# A minibinder interface on a Vagococcus glutamine amidotransferase-like protein

The starting design is a 65-residue minibinder modelled against a type 1 glutamine amidotransferase-like domain-containing protein from Vagococcus, where it lies along a strand and a neighboring helix. All structures and outcomes here come from prediction, and none reflects a measured affinity.

Target sequence (possibly a single domain): MAIRYYFSWFDEGLPNSLQQSLSQDLADRTSLVMINGQPSNFAYPELTIVKDKWLEPAGIVFDNYQMIDYRLSKKNAQSLLAEASAIFVCGGITTSLHTFLLDYGLTDIIKQSSAVVMGASAGAINMSAKWLCSKNTGSDITNSSLFTGIGLDDFFFCSKANLSIDDTALLAELLPLSRELNVYVAVKECAIRLMDGNMTTMGDVYLIADAKIHLLAESIST

Starting binder sequence: MSEVEITVRRIRAEGDKVIVEFRLGGFDVELVFRRRRLTSSILRLLLRASFTRSQRRELRRVVRR

Computed backbone of the complex, before any changes:
């Protein structure tokens, strides 16, 4: 059964409890395959951040690291991703990453993978069932729009908001959506871990369900 | 700019949980948090809301340590 991690972003590296959780879950360290969240930006630094700042300080070292972006053919990208022992969907530009995932036919491969799937920021947003490109989250758009994500789990994941649950304009957009699917709002330095329908969290994760807002208890243990 | 008004309707406790029922932008909303997890985000949300003096006293009573 695939384990899924939805991260916001960690400026100071991963906290100890998350390091321990990942160290246990990432048992197969043959290959980490990453998907570039700015797929046309080949100098994108997230490999260095994830590898050197997050995983290696936790003692997590892979035999092989690969970055998937427009430099690869679709067939080679699909093959690398299908053989990954762990998958990391990088942060970047949520709409550009979305377009790339669809253009390269990567979504079904991720959904069917037995690898641990991690994502940060735009990557985590794309892992969810649906996500909102909101005019209220600093996007330079006049109208909000909904996108269908990879759909690893049946919920909305909302991250990137420097505006938190107290942004009433954003909240007014999320409340009606919460009647269709649960909405998780990850306020700064958060993680959600899913395994076999069991969810655990770290940091300030808010659940909006049927217009009820809950601050979830932290449950990722040491 | 946020023009969405928040009006508190009821404040109650259920064990260690605080429940604030309010109206936001045409929606009836329930905010649930544990007394010891009054985050800055929750506090800022509540500070945007209109409370009566009675409701403000009730919030203090329910959140009290």
């Amino acid at each position: 059964m695939a384990i899924r991690y939805y991260f916001s972003w960690f400026d100071e590296g991963l906290p100890n409890s998350l390091q321990q959780s990942l160290s246990q879950d990432l048992a197969d360290r043959t290959s980490l395959v990453m998907i570039n969240g700015q797929p046309s930006n080949f100098a994108y630094p997230e490999l260095t951040i994830v590898k050197d700042k997050w995983l290696e300080p936790a003692g997590i070292v892979f035999d092989n690291y690969q970055m998937i972006d427009y430099r690869l053919s679709k067939k080679n990208a699909q093959s690398l991703l299908a053989e990954a022992s762990a998958i990391f969907v990088c942060g970047g530009i949520t709409t550009s990453l979305h377009t790339f995932l669809l253009d390269y036919g990567l979504t079904d491969i991720i959904k069917q993978s037995s690898a641990v799937v991690m994502g940060a920021s735009a990557g985590a947003i794309n892992m969810s069932a649906k996500w909102l490109c909101s005019k209220n989250t600093g996007s330079d758009i006049t109208n909000s729009s909904l996108f269908t994500g990879i759909g690893l789990d049946d919920f909305f994941f909302c991250s990137k908001a420097n505006l938190s649950i107290d942004d009433t304009a954003l909240l007014a957009e999320l409340l009606p959506l919460s009647r269709e699917l649960n909405v998780y709002v990850a306020v700064k330095e958060c993680a959600i871990r899913l395994m076999d329908g069991n969810m655990t969290t770290m940091g300030d994760v808010y659940l909006i369900a049927d217009a009820k807002i809950h601050l979830l208890a932290e449950s990722i243990s040491t | 700019m946020s023009e969405v008004e928040i009006t508190v309707r009821r404040i109650r406790a259920e064990g260690d949980k605080v429940i604030v029922e309010f109206r936001l932008g045409g929606f009836d909303v329930e905010l649930v948090f544990r007394r010891r997890r009054l985050t800055s985000s929750i506090l800022r949300l509540l500070l945007r809301a209109s409370f009566t003096r009675s409701q403000r006293r009730e919030l203090r009573r329910v959140v009290r340590r």

The binder's third strand pairs with the target through backbone hydrogen bonds from Glu30 and Val32 to target Ala211, Ile213 and Leu215. Binder Leu24, Phe27 and Val29 cover the target helix between Thr168 and Pro176, while the binder's own helix meets target Ser164, Asp166 and Tyr206. Each trial alters the parent, meaning the best binder design so far.

## The binder helix and its surroundings

Trial 1 puts phenylalanine in place of Leu24, which rests on target Thr168, Leu171 and Ala172, and valine in place of Ile42, which contacts target Tyr206 and Leu215. The pair is computed to be unfavorable. Phe24 also reaches target Leu175, but Val42 only grazes target Ile165 and Tyr206, and binder Val4 and Ile6 leave target Thr168. The lost packing may outweigh the gain.

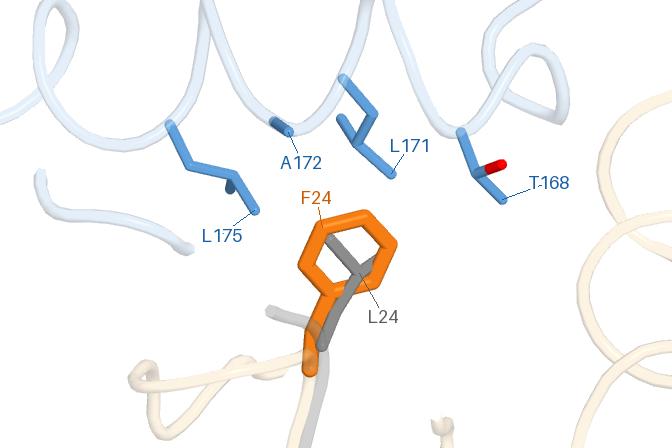
Phenylalanine in place of Leu24 near target Thr168, Leu171, Ala172 and Leu175, with the old side chain gray, the new one orange and target residues blue. Here and below, any dashes link polar atoms that lie close in one sampled model; some don't hold up in repeat predictions, and the text doesn't count them.

Trial 2 places lysine at Arg37 and leucine at Arg44. Arg37 forms a salt bridge with target Asp204 and lies against Leu215; Arg44 bridges to target Asp166 and hydrogen-bonds to Ser164. The computed outcome is unfavorable. Lys37 merely brushes Leu215, and Leu44 keeps only packing against Asp166, suggesting that the lost polar contacts matter.

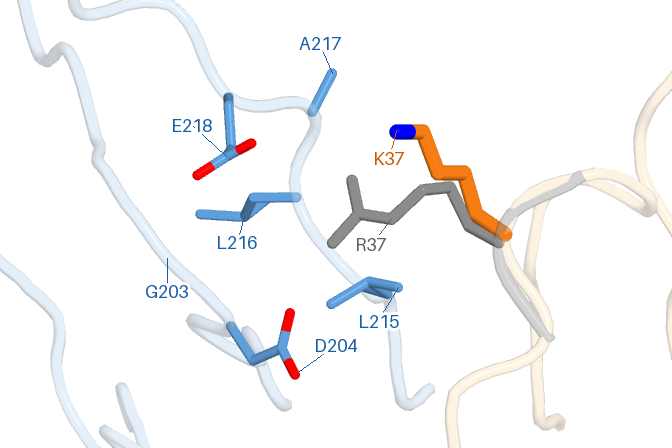
Lysine in place of Arg37, with target Asp204, Leu215 and Leu216.

In trial 3, valine stands in place of Ile19, which has no stable target contact, and leucine in place of Ile42, beside target Tyr206 and Leu215. This variant is computed to be unfavorable. Leu42 keeps Tyr206 but loses Leu215, so isoleucine's shape may fit better, although Val19, still off the interface, could affect the binder's fold.

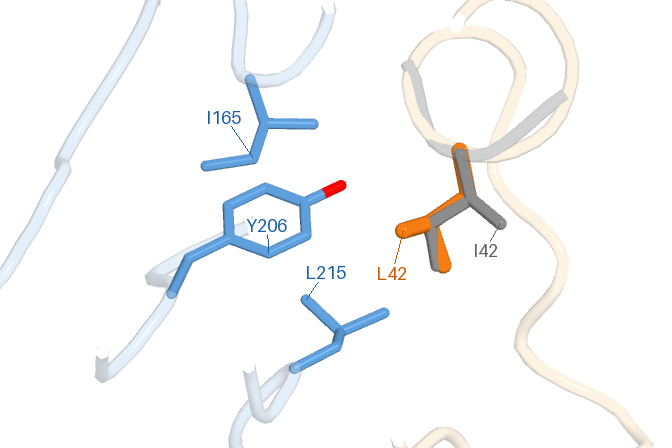
Leucine in place of Ile42, with target Ile165, Tyr206 and Leu215.

Trial 4 introduces alanine in place of Ser41, a hydrogen-bond partner of target Ser164, and arginine in place of Leu45, which sits against target Asp166 and Leu171. The result is computed to be strongly unfavorable, and the binder cannot be placed reliably. Burying a charge near Leu171 is a plausible cause, but the changes are not separated.

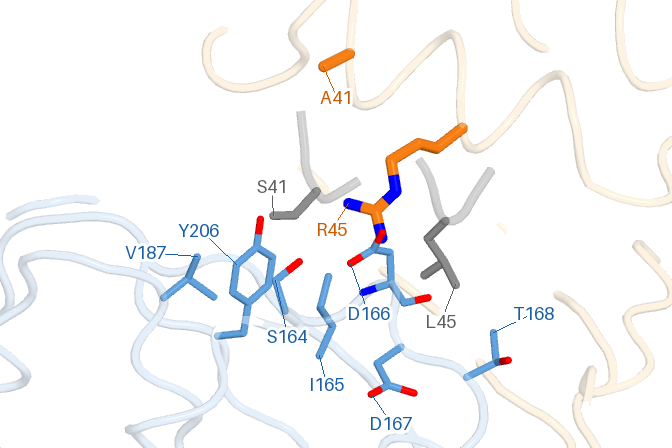
Arginine in place of Leu45 and alanine in place of Ser41, overlaid on the parent's pose near target Ser164, Ile165 and Asp166.

Trial 5 puts arginine in place of both Leu24 and Leu45, which share contact with target Leu171. Computation rates this strongly unfavorable. No dependable arrangement of the complex emerges, possibly because long, charged side chains are poor partners for that nonpolar patch.

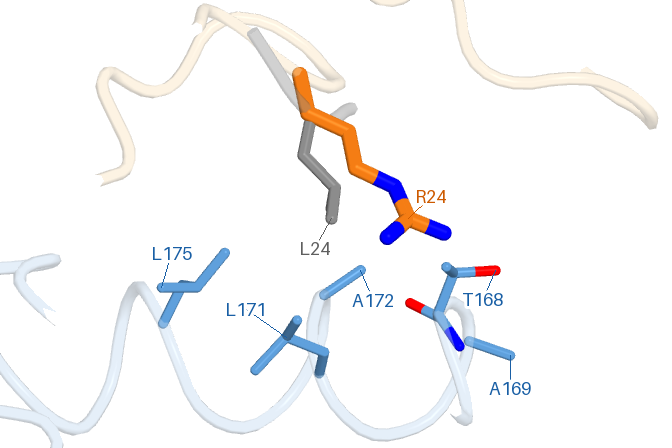
Arginine in place of Leu24, overlaid on the parent's pose near target Thr168, Leu171 and Ala172.

## The paired strand and the target's Asp166 loop

Trial 6 makes a single change, arginine in place of Leu31, which leans on target Ile213. It is computed to be strongly unfavorable. The binder's position becomes uncertain, so new contacts cannot be assigned, but the site probably cannot accommodate a charge beside the paired strands.

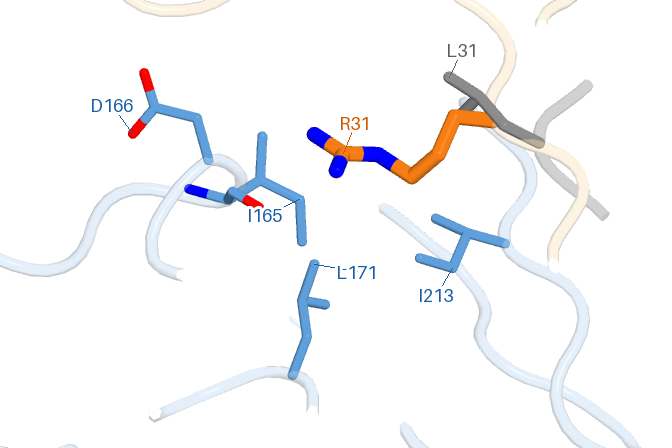
Arginine in place of Leu31, with target Ile165, Asp166, Leu171 and Ile213.

Trial 7 has isoleucine in place of Val32, whose backbone bonds to target Ile213 and Leu215 and which also touches His214. The change is computed to be favorable and enters the parent. Ile32 preserves those contacts and reaches target Lys212. Its extra carbon likely extends the packing while retaining the β-branching that suits a strand.

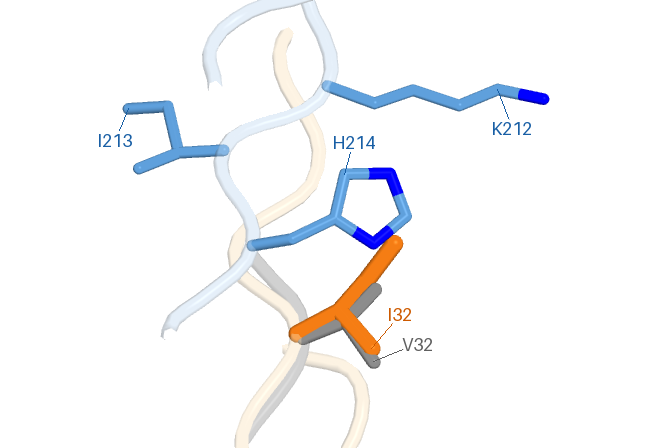
Isoleucine in place of Val32, with target Lys212, Ile213 and His214.

Trial 8 combines alanine in place of Gly25, a loop residue without lasting target contact, with lysine in place of Arg48, which hydrogen-bonds to the backbone of target Asp166. Together they are computed to be favorable, and both carry forward. Ala25 settles against target Ala172, and Lys48 keeps the hydrogen bond while adding a salt bridge to Asp166. Either gain could explain the result, which comes despite Ile32 losing target Lys212.

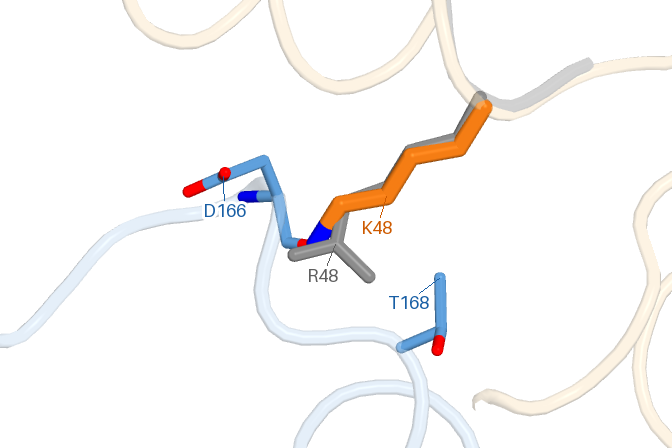
Lysine in place of Arg48, with target Asp166 and Thr168.

Trial 9 uses leucine in place of Val4, next to target Thr168, and tyrosine in place of Leu31, next to target Ile213. The computed effect is strongly unfavorable. Leu4 adds a backbone hydrogen bond to Thr168 and Tyr31 reaches target Tyr206, but binder Leu24, Ser41 and Ile42 lose target Ala172, Ser164 and Tyr206, respectively. The larger ring may displace the binder helix.

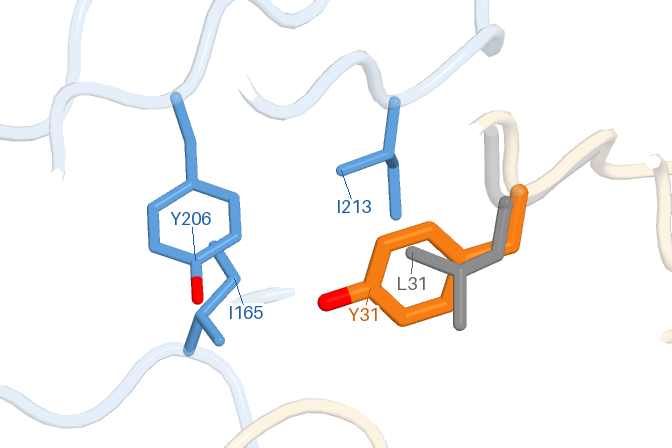
Tyrosine in place of Leu31, with target Ile165, Tyr206 and Ile213.

Trial 10 sets glutamate in place of Ser41, the partner of target Ser164. It is computed to be neutral and is not retained. Glu41 contacts target Ile165 and Val187 and forms a salt bridge with Lys188, but also approaches the negative Asp204. Repulsion and the lost hydrogen bond may cancel the gains.

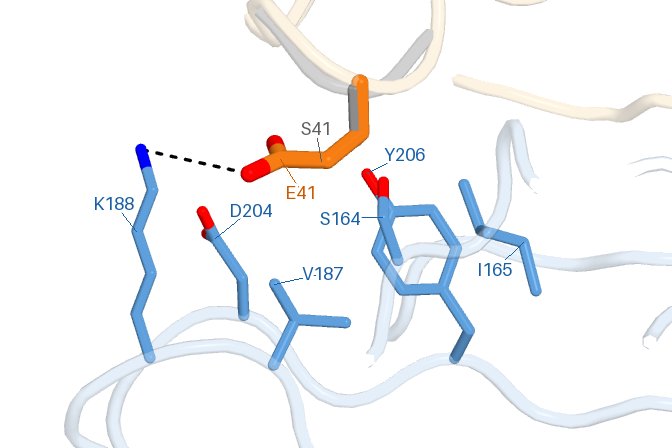
Glutamate in place of Ser41, with target Ser164, Val187, Lys188 and Asp204.

Trial 11 puts arginine in place of Glu30, which pairs with the target strand and touches its Lys212, and isoleucine in place of Thr39, which hydrogen-bonds to target Tyr206. This combination is computed to be unfavorable. Arg30 maintains the same contacts and Ile32 regains Lys212, while Ile39 lies against target Asp204 and Leu215. Binder Ser41 switches from target Ser164 to Tyr206, so removing the threonine hydroxyl may disturb the local hydrogen bonding.

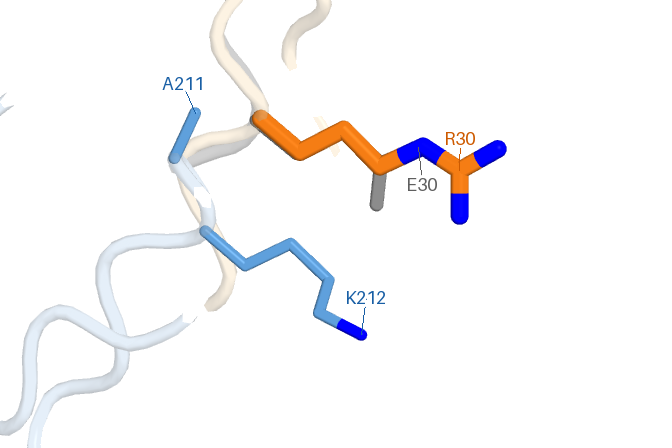
Arginine in place of Glu30, with target Ala211 and Lys212.

## The binder's N-terminal loop

Trial 12 brings asparagine in place of Glu3, which has no persistent target contact, and histidine in place of Val4, which touches target Thr168. Computed to be favorable, the variant becomes the parent. Asn3 stays unengaged, His4 spans target Thr168 and Ala169, and binder Leu24 shifts from target Ala172 to Leu175. Broader coverage of the helix is a likely reason, though neither change is tested alone.

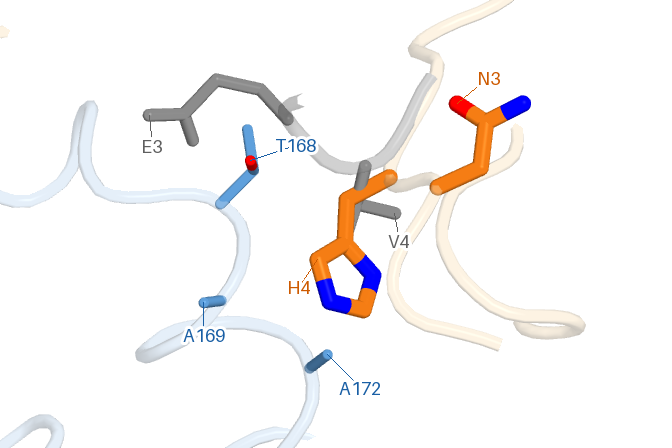
Histidine in place of Val4 and asparagine in place of Glu3, with target Thr168, Ala169 and Ala172.

Trial 13 has aspartate in place of Asn3 and glycine in place of Arg36, both loop positions without stable target contact. The computed outcome is essentially unchanged, and the parent stands. Asp3 only skims target Thr168, and Gly36 finds no partner.

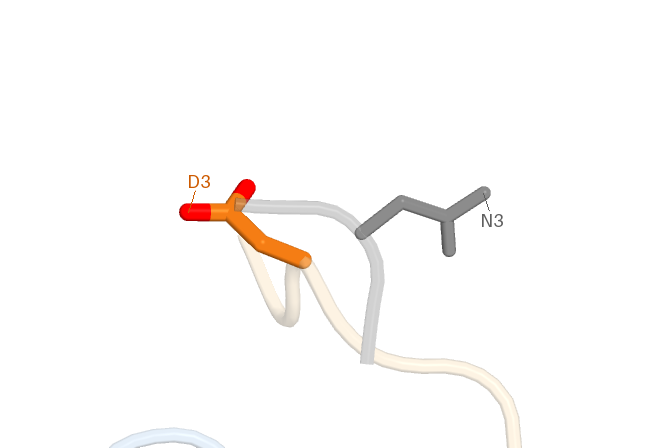
Aspartate in place of Asn3, with no target residue near enough to draw.

Trial 14 tests aspartate in place of the unengaged Asn3 alone. This too is computed to be neutral and is not kept. Asp3 again makes only marginal contact with target Thr168. Read alongside trial 13, this suggests that the side chains at positions 3 and 36 contribute little.

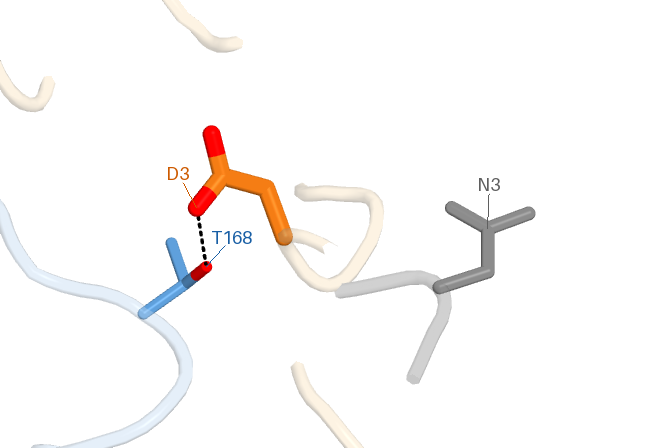
Aspartate in place of Asn3 near target Thr168, with the parent overlaid on the variant's pose.

## Across the binder's strand and helix

Trial 15 puts tyrosine in place of Glu30, beside target Lys212, and histidine in place of Lys48, which engages both the backbone and the charge of target Asp166. The pair is computed to be strongly unfavorable. Tyr30 preserves the strand contacts, but His48 loses Asp166 and scarcely reaches target Thr168, and binder Ala25 leaves target Ala172. Shorter and mostly uncharged, histidine is the likelier cause.

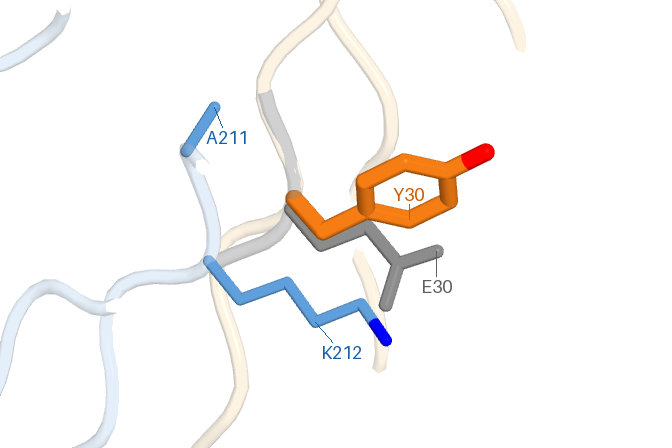
Tyrosine in place of Glu30, with target Ala211 and Lys212.

Trial 16 introduces alanine in place of Leu45, which contacts target Asp166 and Leu171. On its own, this change is computed to be strongly unfavorable. Ala45 no longer reaches Leu171, probably leaving a gap. A new backbone hydrogen bond from His4 to target Thr168 and packing of binder Phe33 against target Leu215 do not compensate.

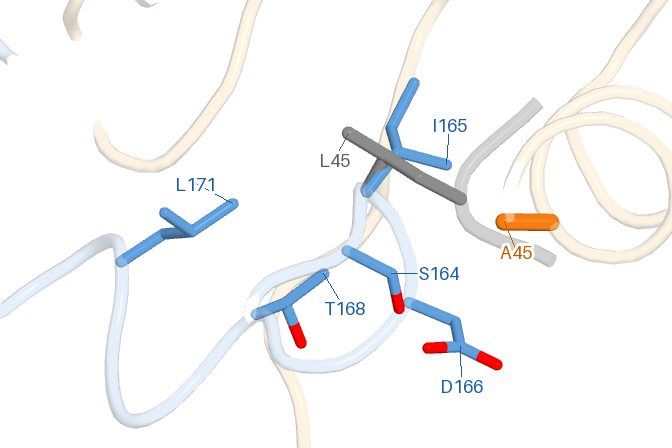
Alanine in place of Leu45, with target Ile165, Asp166 and Leu171.

Trial 17 has valine in place of Ile32, against target His214, and valine in place of Thr39, bonded to target Tyr206. The result is computed to be unfavorable. Val32 keeps the strand contacts, Val39 meets target Asp204 and Leu215, and binder Ser41 again trades target Ser164 for Tyr206. Trials 7 and 11 suggest that both changes may contribute.

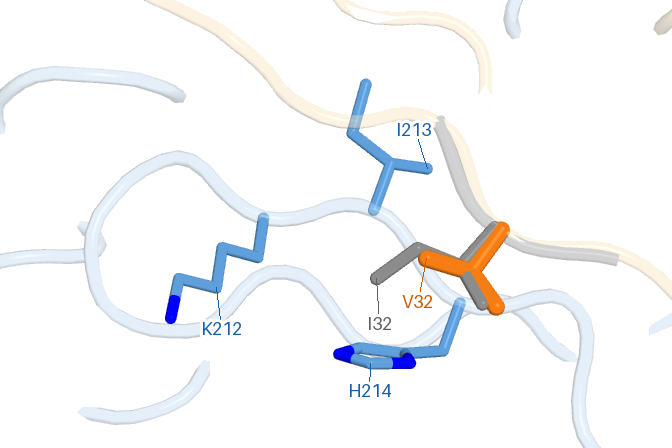
Valine in place of Ile32, with target Lys212, Ile213 and His214.

## The whole interface

The best design is that of trial 12, carrying Asn3, His4, Ala25, Ile32 and Lys48. It is computed to be far more favorable than the start, and its interface is predicted with confidence.

Final binder sequence: MSNHEITVRRIRAEGDKVIVEFRLAGFDVELIFRRRRLTSSILRLLLKASFTRSQRRELRRVVRR

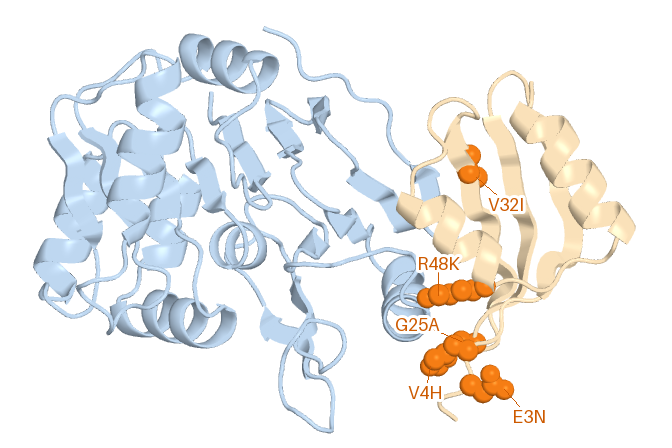
The final complex, with the target pale blue, the binder pale orange and side chains that differ from the start as orange spheres.

The predictions favor a binder that pairs its backbone at positions 30 and 32 with the target strand and covers target Leu171, Leu175 and Ile213 with nonpolar side chains. Single changes support leucine at binder positions 31 and 45 and isoleucine at 32. Paired changes point less firmly to Leu24, Ile42, Ala25 and His4.

Around this core, the predictions favor polar partners: binder Arg37 for target Asp204, Arg44 and Lys48 for target Asp166, and the Thr39 hydroxyl for target Tyr206. Binder positions 3, 36 and 41 tolerate some variation. The computed outcomes argue against arginine in the nonpolar core and a short side chain at 45 and, more tentatively, against a bulky ring at 31, a nonpolar residue at 39 and loss of positive charge near target Asp166.